A binder to this site must suit two kinds of chemistry at once: aromatic and aliphatic side chains that favor burial, and charges and backbone groups that need partners when water is displaced. The site belongs to a septum formation-related domain-containing protein from Candidatus Nanopelagicus hibericus, and the binder is a 67-residue, three-helix miniprotein. All structures and changes in binding described here come from computation, not measurement.

Target sequence: MILDMKIRKKFAFILSIALPIITTSHIPNANAAAKPMPKVGSCYNLTKADVAADYSDIAPINCLKEHSAETYRVVKLKANDLAVNYDLKKAITVCAPWKGRSKFLNYWAWYIPNPEQQKAGQNWIRCDGMITQNYDEATGDYTAVTTWKGKRLDFR

Starting binder: MKELAQLVFNLAYKYSDGNLEKYDDKASEKVLELVKKRYPDYSEEFLRKFIDEYVEVYKEVWRNDDF

The two are predicted to dock like this:
Amino acid sequence: MILDMKIRKKFAFILSIALPIITTSHIPNANAAAKPMPKVGSCYNLTKADVAADYSDIAPINCLKEHSAETYRVVKLKANDLAVNYDLKKAITVCAPWKGRSKFLNYWAWYIPNPEQQKAGQNWIRCDGMITQNYDEATGDYTAVTTWKGKRLDFR
Amino acid sequence: MKELAQLVFNLAYKYSDGNLEKYDDKASEKVLELVKKRYPDYSEEFLRKFIDEYVEVYKEVWRNDDF
């Protein structure tokens, strides 16, 4: 007698499955070493994707090295200003272009702290200026951010 | 939403001749036309509201000059 090991699958069955348990090794310790507040004139090598992101954890680099962005403003947030969610109006109020935009920096971005960054002690908004390549004024499309060496933070 | 806000600023600035205090209904309709073309998945009602709201934010920043 040969048992035919054909698996008979029921039609109407799903096995929804159990979710993985959150392991304690995944829970971050509160890290007391918050990243230092950036300074006006700090340099960053940001890609187009980095410019579009709401948050940044990219470290600054030496301005004599090739970089794409420079910080033109940093504003410390008060405890009442810290938000659980992204606050677009706050970021714009801090970072939006002003009357004296530099001819060498034709684009701008901002980074506000996400909840994890806030929990780690980050309480500032950073505003960076950059130069876009092939910027289409009608659509806002561009192909890349330009890189250079040395500081360009001069809004004359 | 960041890119949408950046585009709204750049268009509003352009169609106000570099002075956001000159932003008027003609500029508003031109900005809406171009933003709709770029972001066709947003409703016109949403885009009008977004543009009007954020242009007012930009005007306030413009008036104060130092945030």

Each trial makes two substitutions in the template, the best binder so far, so their separate effects remain uncertain.

Trial 1 is Tyr54→Met + Phe67→Asn. In helix 3, Tyr54 rests on the target's Leu88, Lys89 and Ile92, while the terminal Phe67 covers target Arg73 and residues 94 to 96. Computed binding goes down. The binder shifts, Met54 retains only Ile92, and Asn67 merely grazes target Arg101. Removing two rings probably leaves too little nonpolar surface buried.

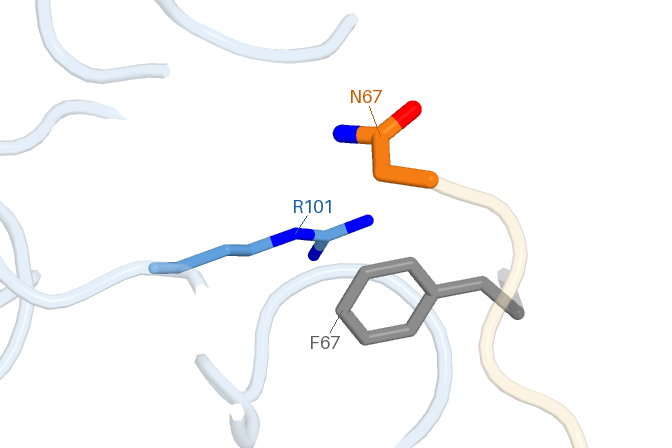
Phe67→Asn near target Arg101, with the old binder overlaid on the new pose; old side chains are gray, new ones orange and target residues blue. Throughout, dashed lines are the polar contacts of just the one model drawn; the text follows the consensus of the predictions, so the two can differ.

Trial 2 makes Gln6→Trp + Asp66→Trp. From helix 1, Gln6 lies against target Tyr107, Trp108 and Trp110, hydrogen-bonding to Tyr107 and the Trp108 backbone. The backbone of Asp66, ending helix 3, bonds to target Arg73. The variant underperforms in silico. In a shifted pose, Trp6 reaches target Pro97 but loses Trp110 and the Tyr107 bond, and Trp66 finds no stable partner. Binder Phe9 also leaves Trp108, suggesting that the indole crowds it.

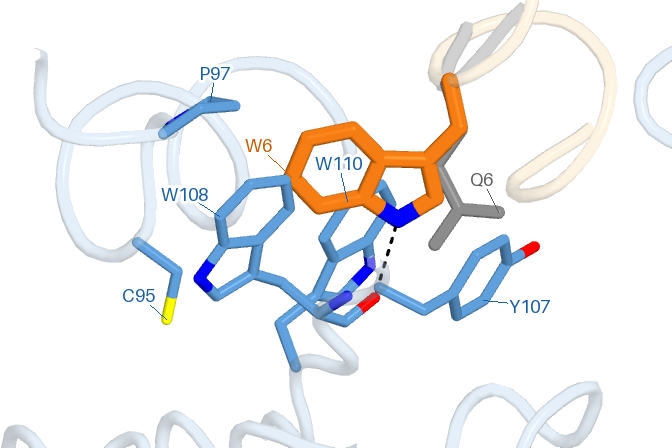
Gln6→Trp among target Pro97, Tyr107, Trp108 and Trp110, with the old binder overlaid on the new pose.

Trial 3 introduces Phe9→Tyr + Val57→Ile. Phe9 in helix 1 contacts target Pro97 and Trp108, and Val57 in helix 3 contacts target Lys89 and Ile92. The pair is predicted to improve binding and enters the template. Tyr9 keeps both partners, Ile57 touches only Lys89, and binder Trp62 gains a backbone-to-backbone hydrogen bond with target Lys99. That bond may help, but the local contacts do not clearly explain the gain.

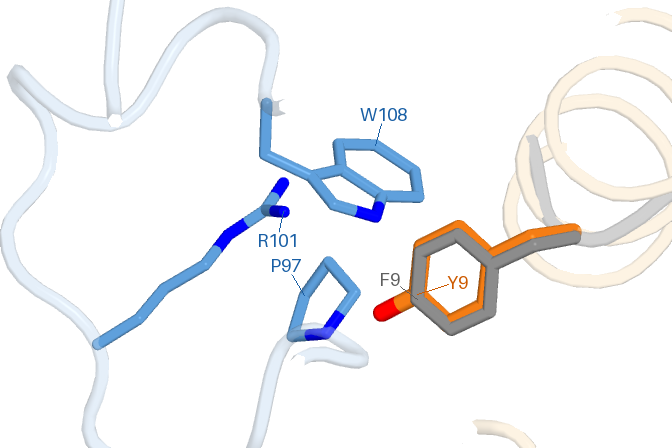
Phe9→Tyr beside target Pro97, Arg101 and Trp108.

Trial 4 combines Gln6→Leu + Tyr23→Trp. Gln6 still bonds to the target's aromatic strand, whereas Tyr23, in a binder loop, has no lasting target contact. This is a poorer predicted binder. Trp23 remains unengaged, and helix 3 loses several contacts. Leu6 touches the same three aromatic residues as glutamine but cannot form its hydrogen bonds, a likely cost.

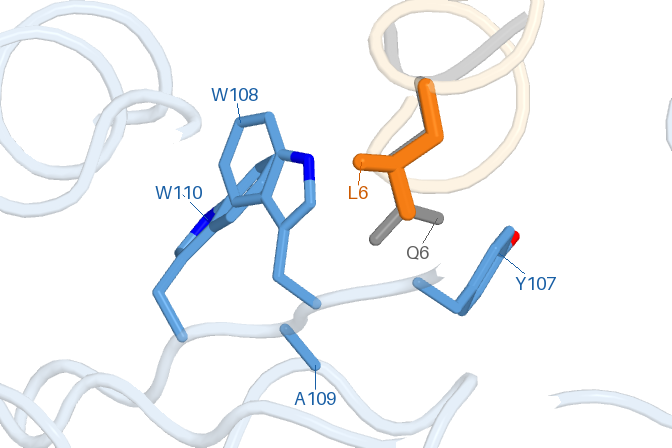
Gln6→Leu against target Tyr107, Trp108 and Trp110.

Trial 5 tests Lys2→Thr + Tyr58→Phe. Lys2 in helix 1 lies against target Ala52 and Trp110 and bonds to the backbones of Val51, Ala53 and Trp110. Tyr58 in helix 3 contacts target Ile92 and Ala96. The design is predicted to bind worse. Phe58 exchanges Ala96 for Trp108 and Trp110. Thr2 bonds to target Asp54 but loses all three backbone bonds, plausibly because it lacks lysine's reach and ammonium group.

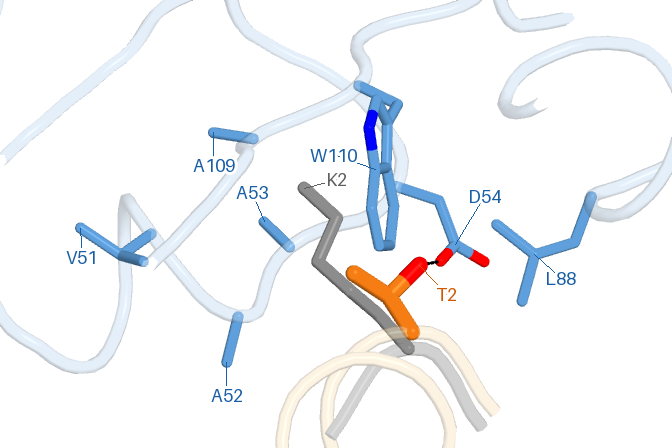
Lys2→Thr near target Val51, Ala53, Asp54 and Trp110.

In trial 6, Gln6→Glu + Glu53→Leu alters the amide on the target's aromatic strand and a helix 3 carboxylate paired with target Lys89. Computed binding goes down sharply. No reliable complex emerges, so the new contacts are unknown. Chemically, glutamate cannot donate hydrogen bonds as glutamine does, and leucine cannot form the salt bridge.

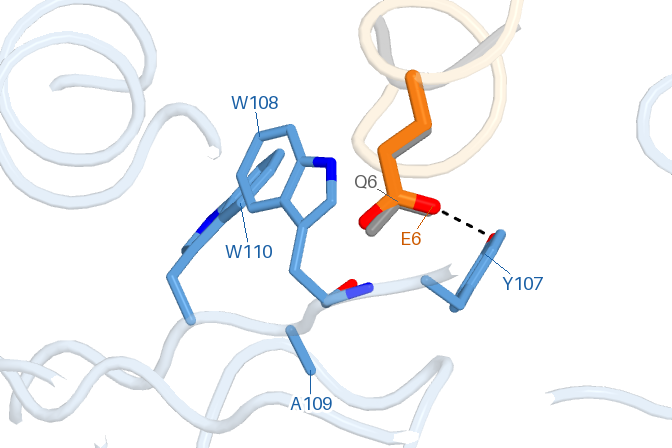
Gln6→Glu with target Tyr107, Trp108 and Trp110.

Trial 7 pairs Lys2→His + Lys14→Gly, both in helix 1. Lys2 holds its three backbone partners, and Lys14 forms a salt bridge with target Glu137. The variant underperforms badly in silico. The binder moves, His2 trades the backbone bonds for one to target Asp54, and Gly14 contacts nothing consistently. Losing both charged anchors probably matters, and glycine may also loosen the helix.

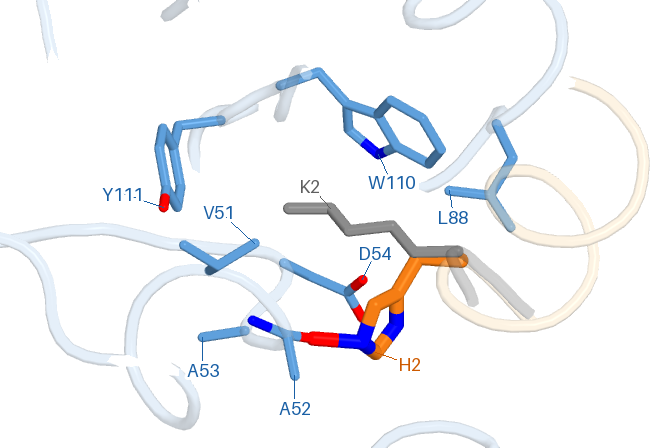
Lys2→His beside target Ala52, Asp54 and Trp110.

Trial 8 applies Gln6→Asp + Asn10→Asp. These amides, a helical turn apart, hydrogen-bond to target Tyr107 and Tyr135, respectively. The pair is predicted to impair binding severely, and its placement is too uncertain to interpret. Two carboxylates would be costly to strip of water here, and target Glu137 might repel them.

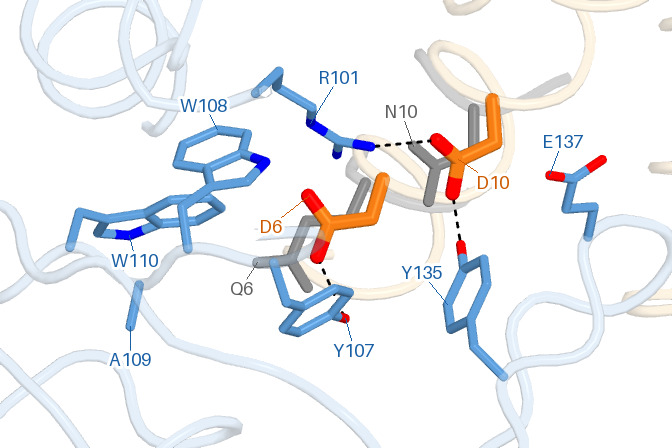
Gln6→Asp + Asn10→Asp with target Tyr107, Trp108, Tyr135 and Glu137.

Trial 9 is Leu7→Ala + Tyr58→Val. Leu7 in helix 1 leans on target Thr139, and Tyr58 on target Ile92 and Ala96. The result is a much poorer predicted binder. As the pose changes, Ala7 only brushes target Tyr135, Val58 scarcely reaches Ala96 and Pro97, and binder Arg38 loses its salt bridge to target Asp141. The smaller side chains appear to underfill the interface.

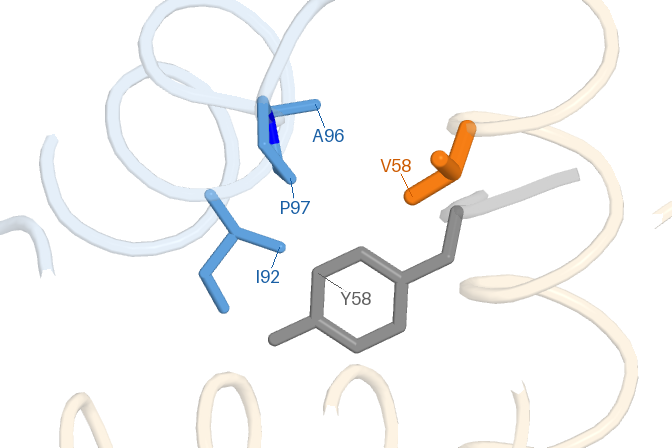
Tyr58→Val facing target Ile92, Ala96 and Pro97.

Trial 10 makes Lys2→Arg + Tyr9→His. Lys2 supplies backbone hydrogen bonds, and Tyr9 sits on target Pro97 and Trp108. Computed binding goes down. Arg2 preserves all three bonds, but His9 makes only faint contact, and binder Trp62 loses its bond to target Lys99. The smaller, more polar ring at position 9 is the likelier cause.

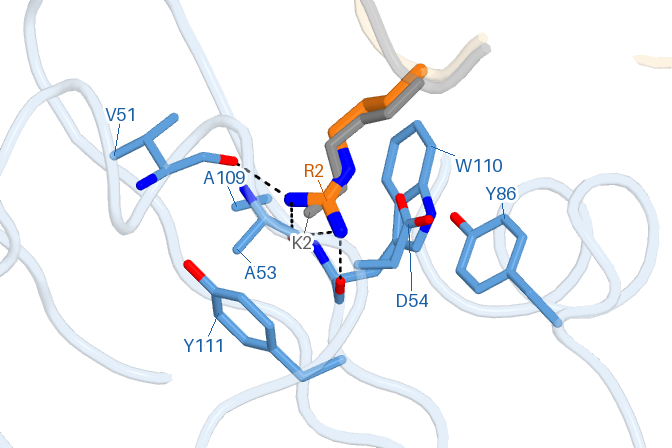
Lys2→Arg near target Val51, Ala53 and Trp110.

Trial 11 introduces Asn10→Met + Asp66→Trp. Asn10 hydrogen-bonds to target Tyr135, and Asp66 now hardly meets target Arg73. The variant outperforms the template in silico and replaces it. In a shifted pose, Met10 nestles among target Leu105, Asn106, Tyr107, Thr132 and Tyr135, while Trp66 lies on target Lys99. Binder Gln6 exchanges its Tyr107 bond for one to the target's Val51 backbone. Flexible, nonpolar methionine seems to fill space that asparagine leaves open. Trp66 had no partner in trial 2, so its role apparently depends on context.

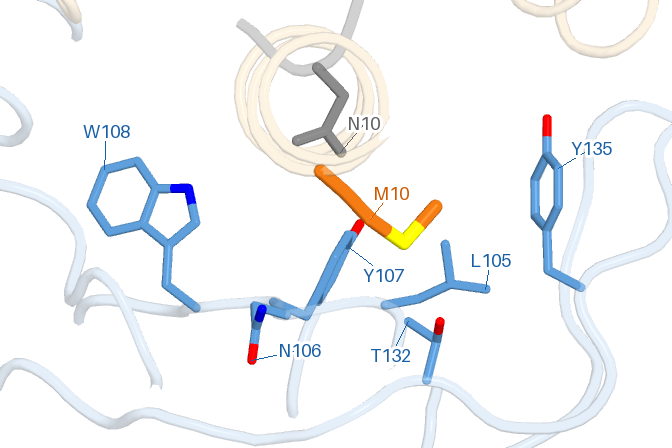
Asn10→Met among target Leu105, Asn106, Tyr107, Thr132 and Tyr135.

Trial 12 tests Lys14→Tyr + Asp65→Asn. Lys14 now rests on target Leu105, while Asp65 in helix 3 touches target Ala96 and forms a salt bridge with Arg73. Computed binding is essentially unchanged, and the template stays. Tyr14 keeps Leu105, and Asn65 keeps Ala96 while hydrogen-bonding to Arg73. Preserved contacts may make these two charges dispensable in this pose.

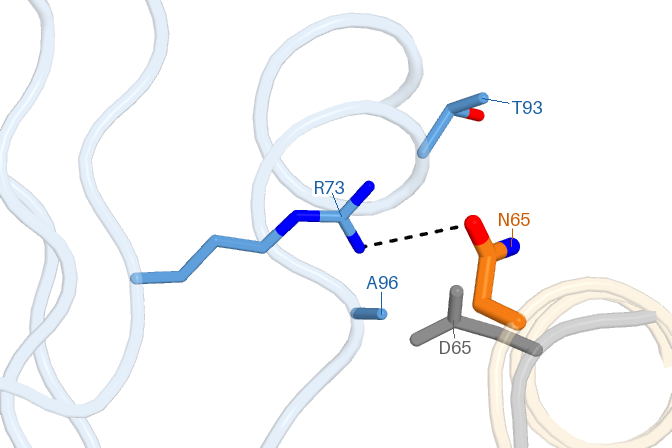
Asp65→Asn beside target Arg73, Thr93 and Ala96.

Trial 13 combines Met10→Asn + Phe50→Met. Met10 occupies its niche beside target Tyr107, and Phe50 in helix 3 covers target Leu88. The design is predicted to bind worse. The pose shifts, Asn10 engages only target Tyr135, and Met50 has no persistent partner. Binder Ala5 also leaves Leu88, so poorer packing at either site could be responsible.

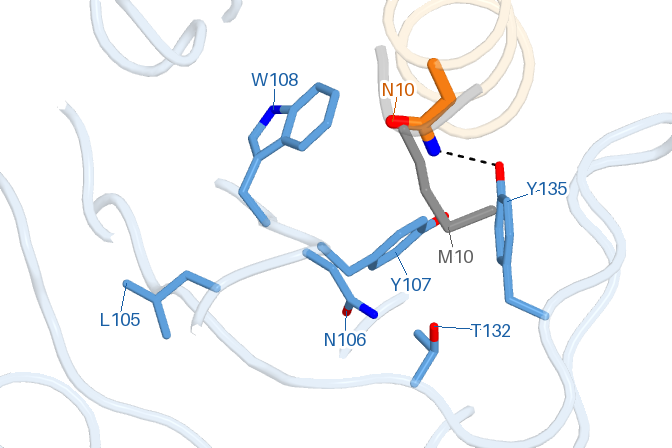
Met10→Asn with target Leu105, Tyr107, Thr132 and Tyr135.

Trial 14 pairs Met10→Asn + Leu34→Ile. Both original residues touch target Tyr135, and Leu34, in helix 2, also reaches target Glu137. Computed binding goes down steeply. The binder repositions, Asn10 again holds only Tyr135, and Ile34 moves to target Ala138. Binder Tyr9 loses hydrogen bonds it had acquired to the target's Pro97 and Trp98 backbones. Both reversions support a role for Met10 without isolating it, and β-branched isoleucine may fit helix 2 poorly.

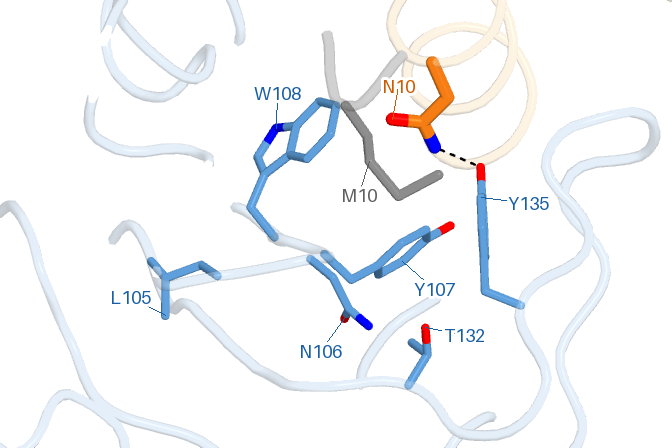
Met10→Asn near target Asn106, Tyr107 and Tyr135.

Trial 15 applies Lys2→Ile + Arg38→Val. Lys2 now bonds to the backbones of target Ala53 and Trp110. Arg38 in helix 2 touches target Gly140 and pairs with Asp141. The substitutions are predicted to impair binding greatly, leaving no dependable pose. Neither nonpolar replacement can supply the charge or hydrogen bonds, which plausibly explains the loss.

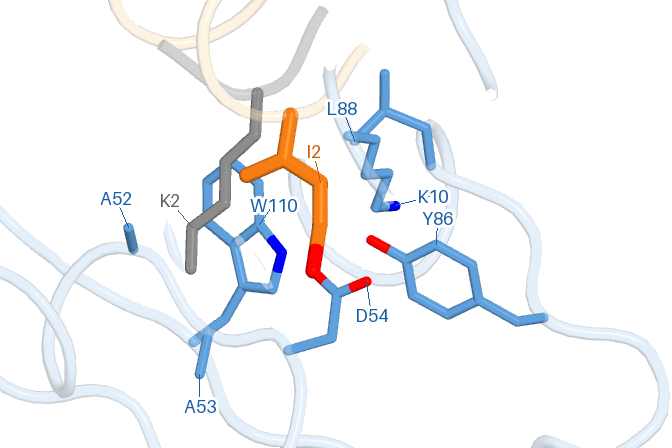
Lys2→Ile with target Ala52, Ala53, Asp54 and Trp110.

Trial 16 makes Lys37→Arg + Arg38→Tyr. Lys37 bonds to the target's Glu137 backbone and touches Ala138, next to the Arg38 salt bridge. The variant underperforms in silico. Arg37 keeps the backbone bond, and Tyr38 spreads along the target loop, bonding to Tyr135 and the Glu137 backbone. However, the salt bridge disappears, and in the altered pose binder Tyr9 loses target Pro97 and Trp98. The added contacts apparently fail to compensate.

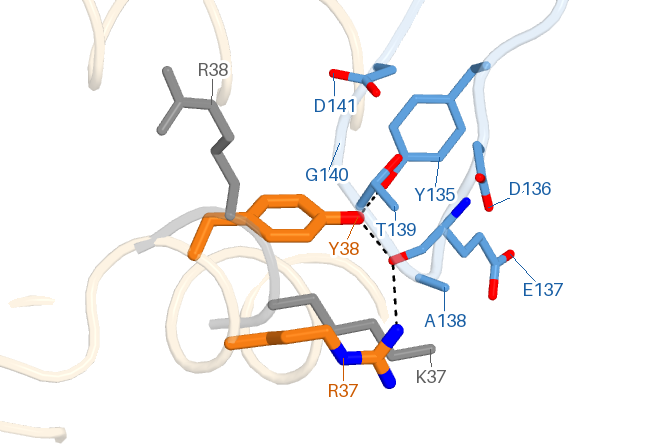
Lys37→Arg + Arg38→Tyr along the target loop from Tyr135 to Asp141.

The best design is the template from trial 11, carrying Phe9→Tyr + Asn10→Met + Val57→Ile + Asp66→Trp. It is predicted to bind far better than the starting design, with a confidently modelled interface.

Final binder: MKELAQLVYMLAYKYSDGNLEKYDDKASEKVLELVKKRYPDYSEEFLRKFIDEYVEIYKEVWRNDWF

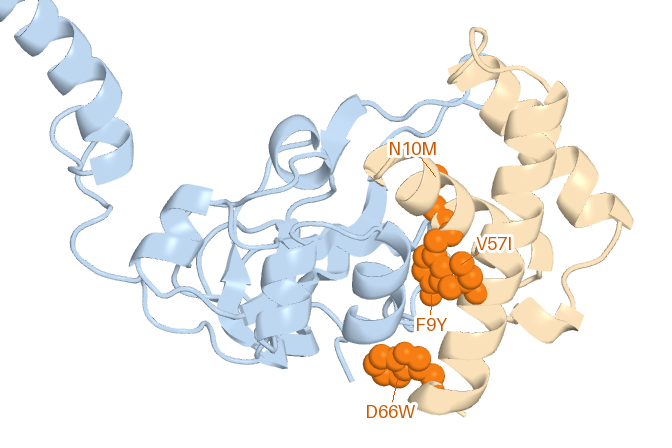
The final complex, with the target pale blue, the binder pale orange and side chains differing from the start as orange spheres.

For this target, the predictions favor a helix 1 that mixes polar anchors with close packing. They support lysine at binder position 2 for backbone hydrogen bonds, neutral glutamine at 6 against the aromatic strand, tyrosine at 9 on target Pro97 and Trp108, and methionine at 10 between target Leu105 and Tyr135. In helix 2, they favor Leu34 on target Tyr135 and Arg38 paired with target Asp141. In helix 3, they favor aromatic rings at 50, 54 and 58 over the target's Leu88 and Ile92, with Glu53 and Ile57 at target Lys89 and Trp66 at target Lys99. Positions 14 and 65 appear more tolerant. Within the limits of paired substitutions, the predictions argue against acids at 6 and 10, shrinking the packing residues, and removing the positive charges at 2 and 38.